The target is a bacterial DUF2059 domain-containing protein.

Target sequence: MKQVCVGMLILMAIVSGQAQDIGQSKDFDYTTYGQMIYWKALTPEEKKVFLHAYLYRTYEIGNELKQNRKLKSAAPRYSAEIAEPVYKIFRDLDETGKNDLIYWIDTFYKHEFNHKESFNKALPYAFRKLKSGPETMNDVYKRSYPQ

Starting minibinder: RPPTREEAGFLRWGKRILAEGEPTDLSEDQLQDLQMELQEGIEELFEPEEAERLDRAFARFKNTDEDSPEFEAAQEVFREEFQRLLRQVEEELQ

Computed backbone of the complex, before any changes:
Amino acid sequence: MKQVCVGMLILMAIVSGQAQDIGQSKDFDYTTYGQMIYWKALTPEEKKVFLHAYLYRTYEIGNELKQNRKLKSAAPRYSAEIAEPVYKIFRDLDETGKNDLIYWIDTFYKHEFNHKESFNKALPYAFRKLKSGPETMNDVYKRSYPQ
Amino acid sequence: RPPTREEAGFLRWGKRILAEGEPTDLSEDQLQDLQMELQEGIEELFEPEEAERLDRAFARFKNTDEDSPEFEAAQEVFREEFQRLLRQVEEELQ
């Protein structure tokens, strides 16, 4: 889990007497996994690593479910509802697509009303924007109030 | 003058949301897209400070437990900020 690593880096900085090494926010709350604070603390290269780690962990959770007698009945549903949608996002993602995906995740977390949303909300949003491109308020209106 | 495409969208959406609330037939993804496009459109229409104020008001409303005593106040602050922005666009078009 990446949040533990971020928390340890903050503690190391404090112990070393360098309290400003881990981003600009003094209100970092590591207990809110997958929220804006964690993502915004990452450099562009770290965001790429995070995406790959997220994908790998998604795969590993599936394996853990299959190997646990009490949990393996959940593995098909996990695969269909959680893992496969993630795999679909990455399946044909080249470097340009990865950068665009990161741009839309950044856009999602730019807004304070999304700061407490988990990454599993941000990533599908970014993929929709990657596929369709930006929309206008009128485009969304037409879908929301069909006439 | 006629409204721009974004002004027309904001007026149409804003008046309907204030009157009826959020559409009831939207999936979570569609509601998320609505929230994002409205805020992004507001950032195109207004100064950054005004857009950020609405964002903060919505964040407080969204994150306040509907059972808490603060819920109605958070809702009203958001509603007042949204109405203020709608009135500004309406006045500019007259």
């Amino acid at each position: 889990m990446k949040q533990v690593c971020v928390g340890m880096l903050i503690l190391m900085a404090i112990v070393s007497g360098q309290a400003q090494d881990i981003g600009q926010s003094k209100d970092f709350d590591y207990t809110t996994y997958g929220q804006m604070i964690y993502w915004k603390a990452l450099t562009p290269e770290e965001k790429k690593v995070f995406l790959h780690a997220y994908l790998y962990r998604t795969y590993e959770i599936g394996n853990e479910l299959k190997q646990n007698r009490k949990l393996k009945s959940a593995a098909p549903r996990y695969s269909a509802e959680i893992a496969e949608p993630v795999y679909k996002i990455f399946r044909d993602l080249d470097e340009t697509g990865k950068n665009d995906l990161i741009y839309w995740i950044d856009t999602f977390y730019k807004h304070e009303f999304n700061h407490k949303e988990s990454f599993n909300k941000a990533l599908p949003y970014a993929f929709r924007k990657l596929k369709s491109g930006p929309e206008t308020m009128n485009d969304v209106y037409k879908r929301s109030y069909p006439q | 003058r006629p409204p721009t495409r974004e002004e027309a969208g904001f007026l149409r959406w804003g008046k309907r949301i204030l009157a009826e609330g959020e559409p009831t037939d939207l999936s979570e993804d569609q509601l998320q897209d609505l929230q994002m496009e409205l805020q992004e459109g507001i950032e195109e229409l207004f100064e950054p400070e005004e857009a950020e104020r609405l964002d903060r008001a919505f964040a407080r409303f969204k994150n306040t437990d509907e059972d808490s005593p603060e819920f109605e106040a958070a809702q009203e602050v958001f509603r007042e900020e949204f109405q203020r922005l709608l009135r500004q666009v309406e006045e500019e078009l007259q």

Every structure here is a model, and each effect on binding comes from a calculation rather than an experiment.

Step 1. What happens to the starting design, our first baseline, with P23A in a loop and K62F in helix 3?

Result: Predicted affinity decreases sharply. Binder P23 only grazes the target, but K62 packs against target F113, hydrogen-bonds to its backbone and forms a salt bridge with E117. Phenylalanine can make neither polar contact, and the binder docks differently, with F62 against target M12.

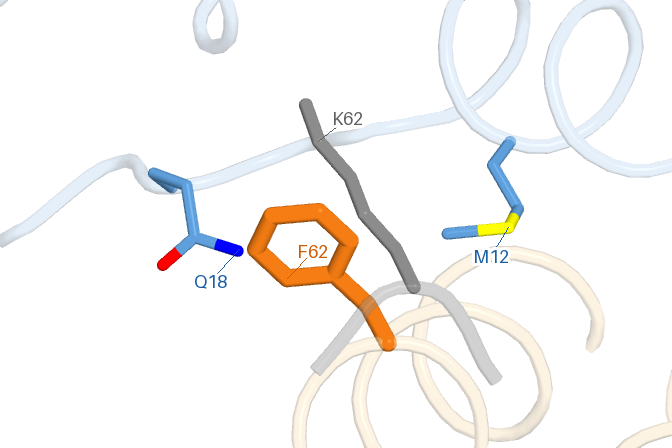
K62F near target M12 and Q18, with the old side chain in gray, the new one in orange and target residues in blue. Each close-up shows one of several predicted models, with close polar atoms joined by dashes; the text goes by what most predictions agree on, which may be fewer bonds.

Step 2. How does the binder take D29E and E43D, both in helix 2?

Result: The modelled interaction gets much weaker. Both charges are conserved, yet the pose changes. E29 still touches target R128 without the salt bridge, and D43 loses both the salt bridge to target K110 and the hydrogen bond to H111. Side-chain length may matter, though the culprit is unclear.

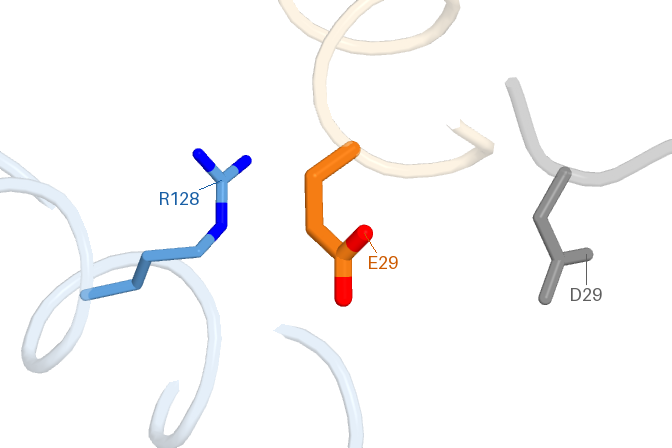
D29E beside target R128.

Step 3. What about W13F in helix 1 with D33E in helix 2?

Result: This pair is expected to hurt. Binder W13 lies across target M137, V140, Y141, S144 and Y145 and hydrogen-bonds to the M137 backbone. Phenylalanine, smaller and lacking the ring NH, loses M137 and S144. E33 keeps the salt bridges to target R128 and R143, making the tryptophan the likelier loss.

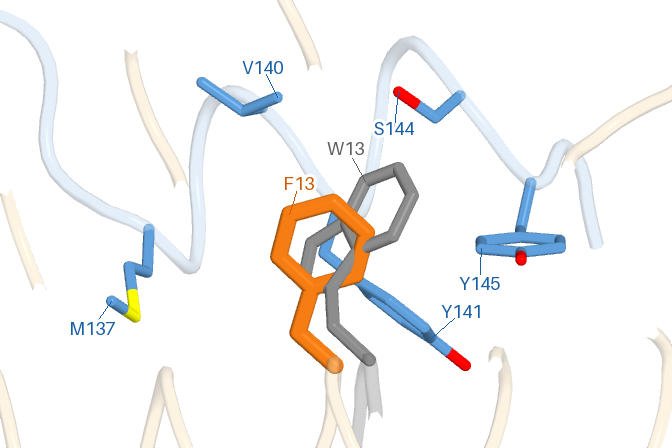
W13F with target M137, V140, Y141, S144 and Y145.

Step 4. What if D29E is paired with M36E, also in helix 2?

Result: Computed binding goes down steeply, and no reliable complex emerges. In the baseline, binder M36 nestles among target T107, F108, H111, F113 and Y125. Burying a charge in that largely aromatic pocket is probably costly, although D29E may contribute.

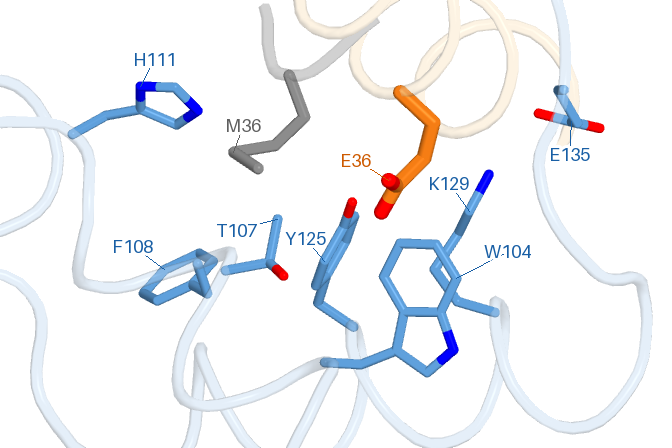
M36E with target T107, F108, H111 and Y125.

Step 5. How do R16K in helix 1 and K62A fare?

Result: They are predicted to impair binding, and the binder takes another pose. K16 packs against target Y141 and Y145 but lacks the arginine's hydrogen bond to Y141. Alanine is too short and nonpolar to replace K62's links to target F113 and E117, and makes no lasting contact.

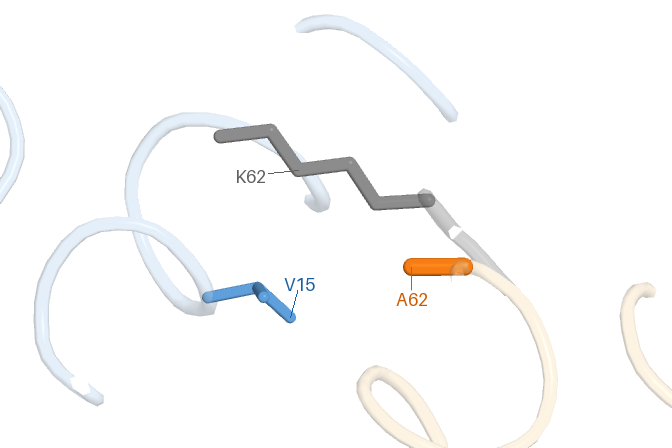
K62A near target V15.

Step 6. What do E28N and D33T do in helix 2?

Result: Predicted affinity decreases greatly, leaving no trustworthy pose. In the baseline, binder E28 pairs with target K121, and D33 with R128 and R143. Neutral side chains cannot form those salt bridges, which suggests this basic patch needs acidic partners.

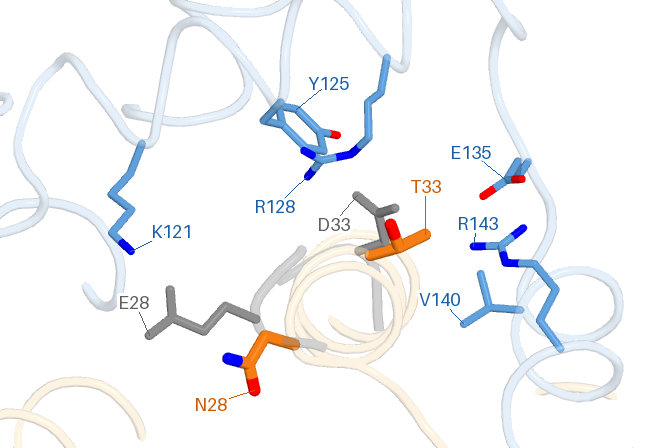
E28N and D33T with target K121, R128 and R143.

Step 7. What follows from W13Y together with Q35P in helix 2?

Result: The pair is expected to hurt badly, and the model cannot place the binder with confidence. Tyrosine offers less ring surface than W13, while proline replaces a glutamine resting on target F113. Proline also lacks the backbone NH a helix needs, so it may disrupt helix 2.

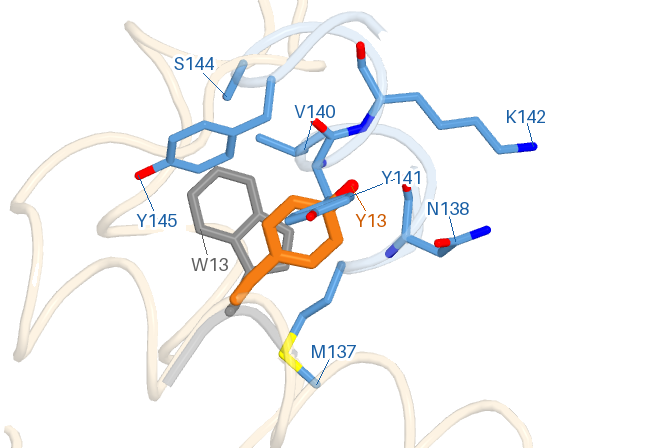
W13Y with target M137, V140, Y141 and Y145.

Step 8. And F10I in helix 1 with P23Y?

Result: Computed binding stays about level, so the baseline stands. Isoleucine gives up F10's packing on target M137, but the pose shifts and binder L26 and Q30 reach that methionine instead. Y23 hydrogen-bonds to the backbone of target G7 and M8. Gains and losses may roughly cancel.

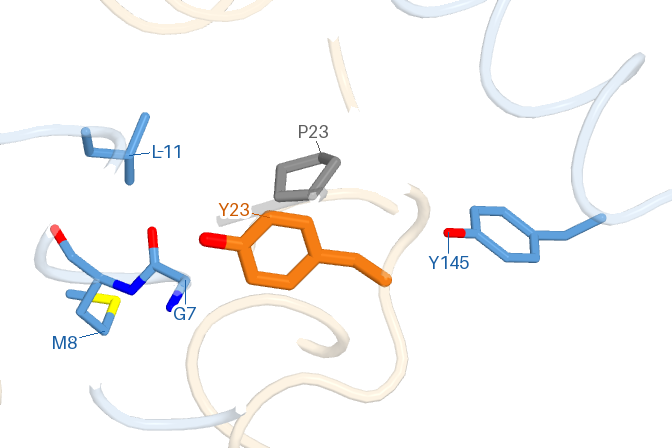
P23Y with target G7, M8, L11 and Y145.

Step 9. What is the effect of R16Q and K62Y?

Result: The modelled interaction gets far weaker. The binder docks differently, and neither new residue holds a target contact, so R16's hold on Y141 and Y145 goes along with K62's on F113 and E117. Like phenylalanine and alanine, tyrosine cannot supply the positive charge that target E117 seems to favor.

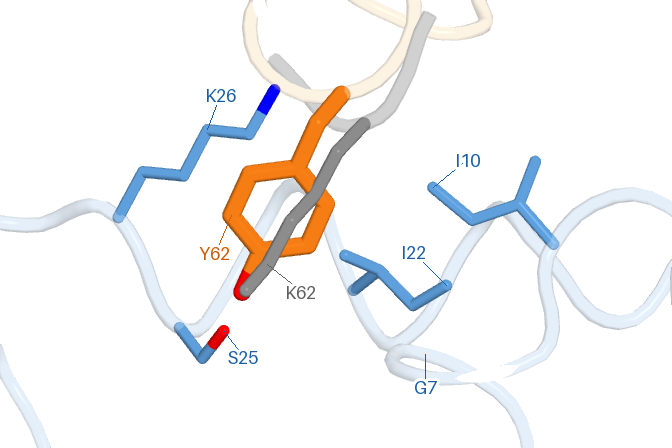
K62Y with target G7, I10, I22, S25 and K26.

Step 10. How does E6M in helix 1 combine with D55Q in helix 3?

Result: Computed binding goes down a long way. Binder E6 has little contact to lose, whereas D55 packs on target H111 and E112 and hydrogen-bonds to the backbone of E112 and F113. In the shifted pose, Q55 only brushes the target. A short carboxylate probably suits those backbone groups better than a longer amide.

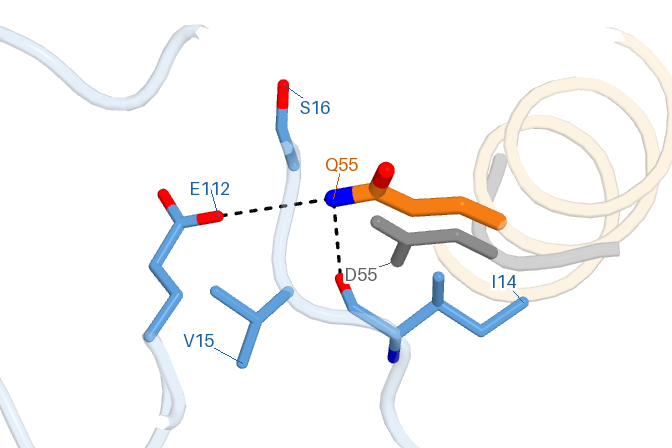
D55Q with target I14, V15, S16 and E112.

Step 11. What comes of L34Y and Q39F in helix 2?

Result: They are predicted to improve binding, and both enter the baseline. Binder L34 touches target V140, while Y34 reaches S144 and Y145 and hydrogen-bonds to the latter. F39 lets go of target H111 but keeps Q39's contact with F113, now pairing two aromatic side chains. Binder D55 also gains a hydrogen bond to H111. Either substitution could be responsible.

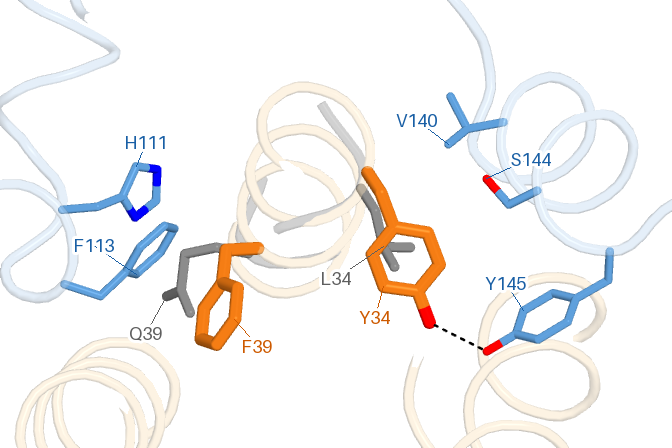
L34Y and Q39F with target H111, F113, V140, S144 and Y145.

Step 12. On this baseline, what do L26F in the loop and E43D do?

Result: Predicted affinity is essentially unchanged, and neither is kept. F26 rests on target S144 just as leucine does. D43 loses its packing on target H111 but retains the salt bridge to K110, so the shorter acid can reach that lysine in this setting.

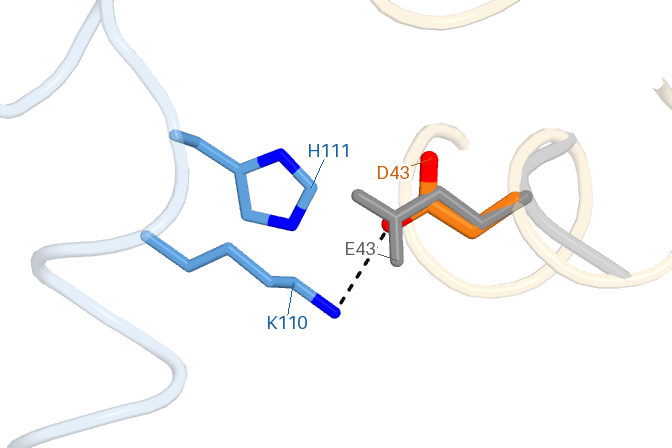
E43D with target K110 and H111.

Step 13. What about E37L in helix 2 alongside D55Y?

Result: The modelled interaction gets dramatically weaker. L37 packs on target E135, T136 and V140, removing a like-charge pairing with E135 but also the salt bridge to K129. Y55 keeps none of the aspartate's contacts with target H111, E112 and F113. As in step 10, losing those hydrogen bonds is a plausible cause.

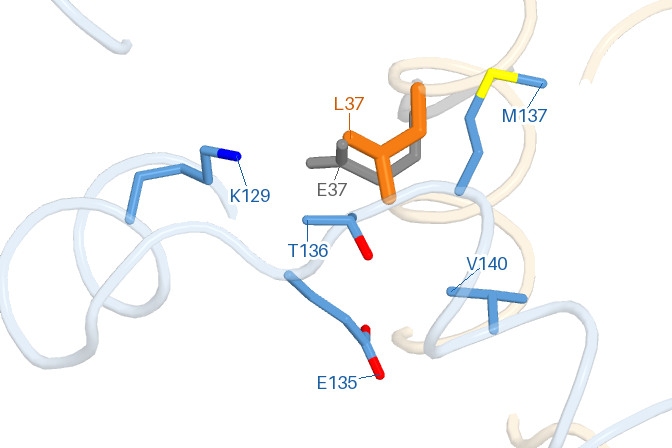
E37L with target K129, E135, T136, M137 and V140.

Step 14. What if L26F comes with Y34L, which restores the starting leucine?

Result: Predicted affinity increases, and this becomes the baseline, with F39 retained. F26 moves from target S144 to M137 and V140, and L34 also settles on M137, giving up the tyrosine's hydrogen bond to Y145. Binder F10 gains target N138 and Y141. Since F26 stays on S144 in step 12, the smaller residue at 34 may make room for a hydrophobic cluster around M137.

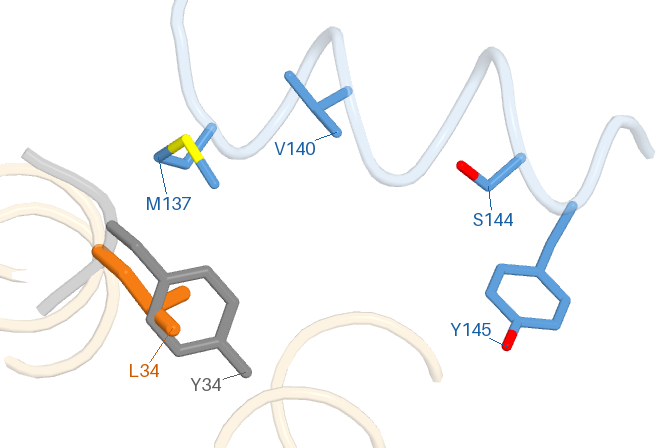
Y34L with target M137, V140, S144 and Y145.

Step 15. How do F10Y and D29N fare?

Result: They are predicted to impair binding severely. Binder F10 packs on target M137, N138 and Y141, but Y10 keeps only N138, and the shifted pose pulls binder W13 off M137 and V140. N29 trades the salt bridge with target R128 for a hydrogen bond. Both the added hydroxyl and the missing charge could be costly.

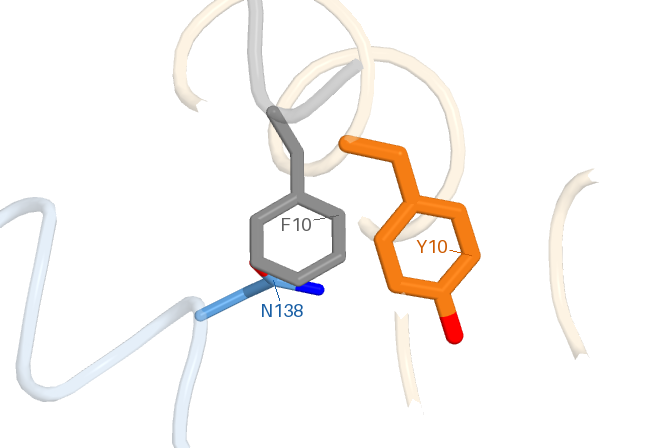
F10Y beside target N138.

Step 16. What happens with D29W and Q32F in helix 2?

Result: Computed binding goes down. W29 spreads over target K121, P124 and R128, and F32 over F108, E117 and K121. The price is D29's salt bridge to R128 and Q32's hydrogen bonds to R128 and the K121 backbone, and the pose shifts. Extra packing apparently does not repay those polar contacts.

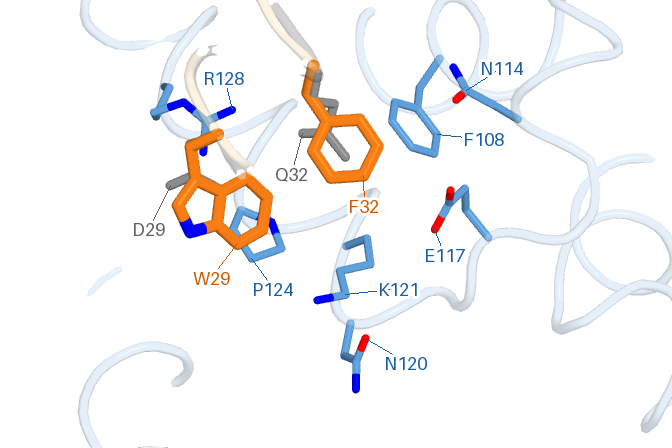
D29W and Q32F with target F108, E117, K121, P124 and R128.

Step 17. What does G9A in helix 1 do together with D29E?

Result: The combination is expected to hurt. E29 preserves the salt bridge to target R128. Where glycine barely meets target Y141, A9 presses on N138, and binder F10 loses both N138 and Y141. The methyl group may crowd its neighbor, though every variant carrying D29E has a lower predicted affinity.

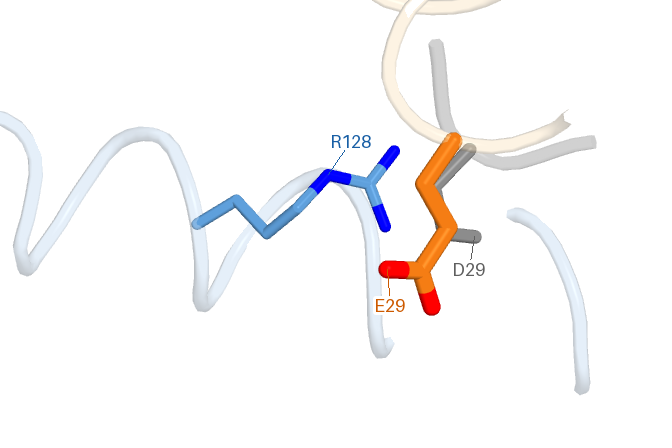
D29E next to target R128.

Step 18. And F10H with N63P in helix 3?

Result: Predicted affinity decreases drastically, with no dependable pose. Histidine brings a polar ring to F10's site by target M137 and Y141, and proline replaces an asparagine that touches target K116. The proline may also distort the helix beside binder K62, but without a pose these remain guesses.

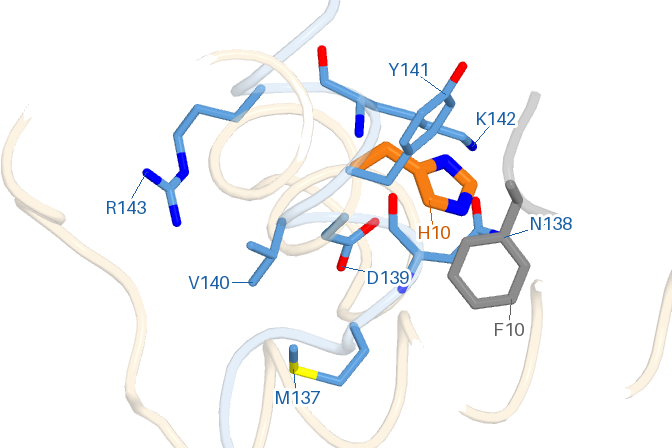
F10H with target M137, N138 and Y141.

The best design is the one from step 14. It differs from the start by L26F and Q39F, has a confidently modelled interface and is predicted to bind more strongly.

Final sequence: RPPTREEAGFLRWGKRILAEGEPTDFSEDQLQDLQMELFEGIEELFEPEEAERLDRAFARFKNTDEDSPEFEAAQEVFREEFQRLLRQVEEELQ

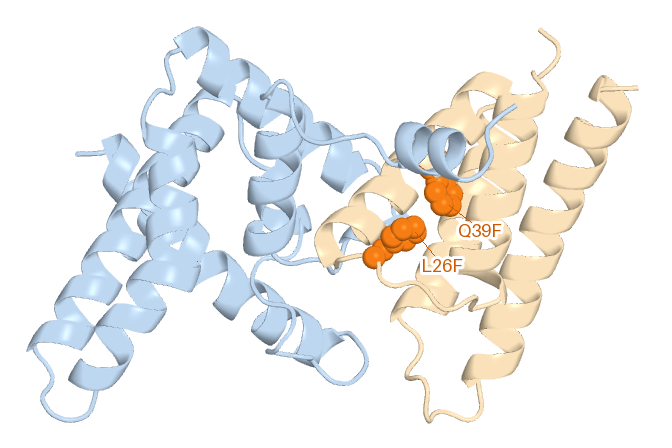
The final complex, with the target in pale blue, the binder in pale orange and the side chains that differ from the start as orange spheres.

What does this target want from a binder? Substitutions always come in pairs here, so each preference is an inference, but the predictions favor two hydrophobic patches supported by polar contacts. Around target M137, V140 and Y141, they favor tryptophan at binder position 13, phenylalanine at 10 and 26, and leucine at 34, with glycine at 9 leaving room. Around target F108 and F113, they favor methionine at 36 and phenylalanine at 39, backed by F58 and A59.

Among the polar contacts, the models prefer acids at binder positions 28, 29 and 33 facing target K121 and R128, with Q32 adding hydrogen bonds. They also prefer a short aspartate at 55 for the backbone of target E112 and F113, lysine at 62 for E117, and arginine at 16 near the target's C-terminal tyrosines.

The predictions argue against a charge in the pocket around binder M36, smaller rings at 13, more polar rings at 10, prolines in the interface helices, and trading salt bridges or backbone hydrogen bonds for bulk.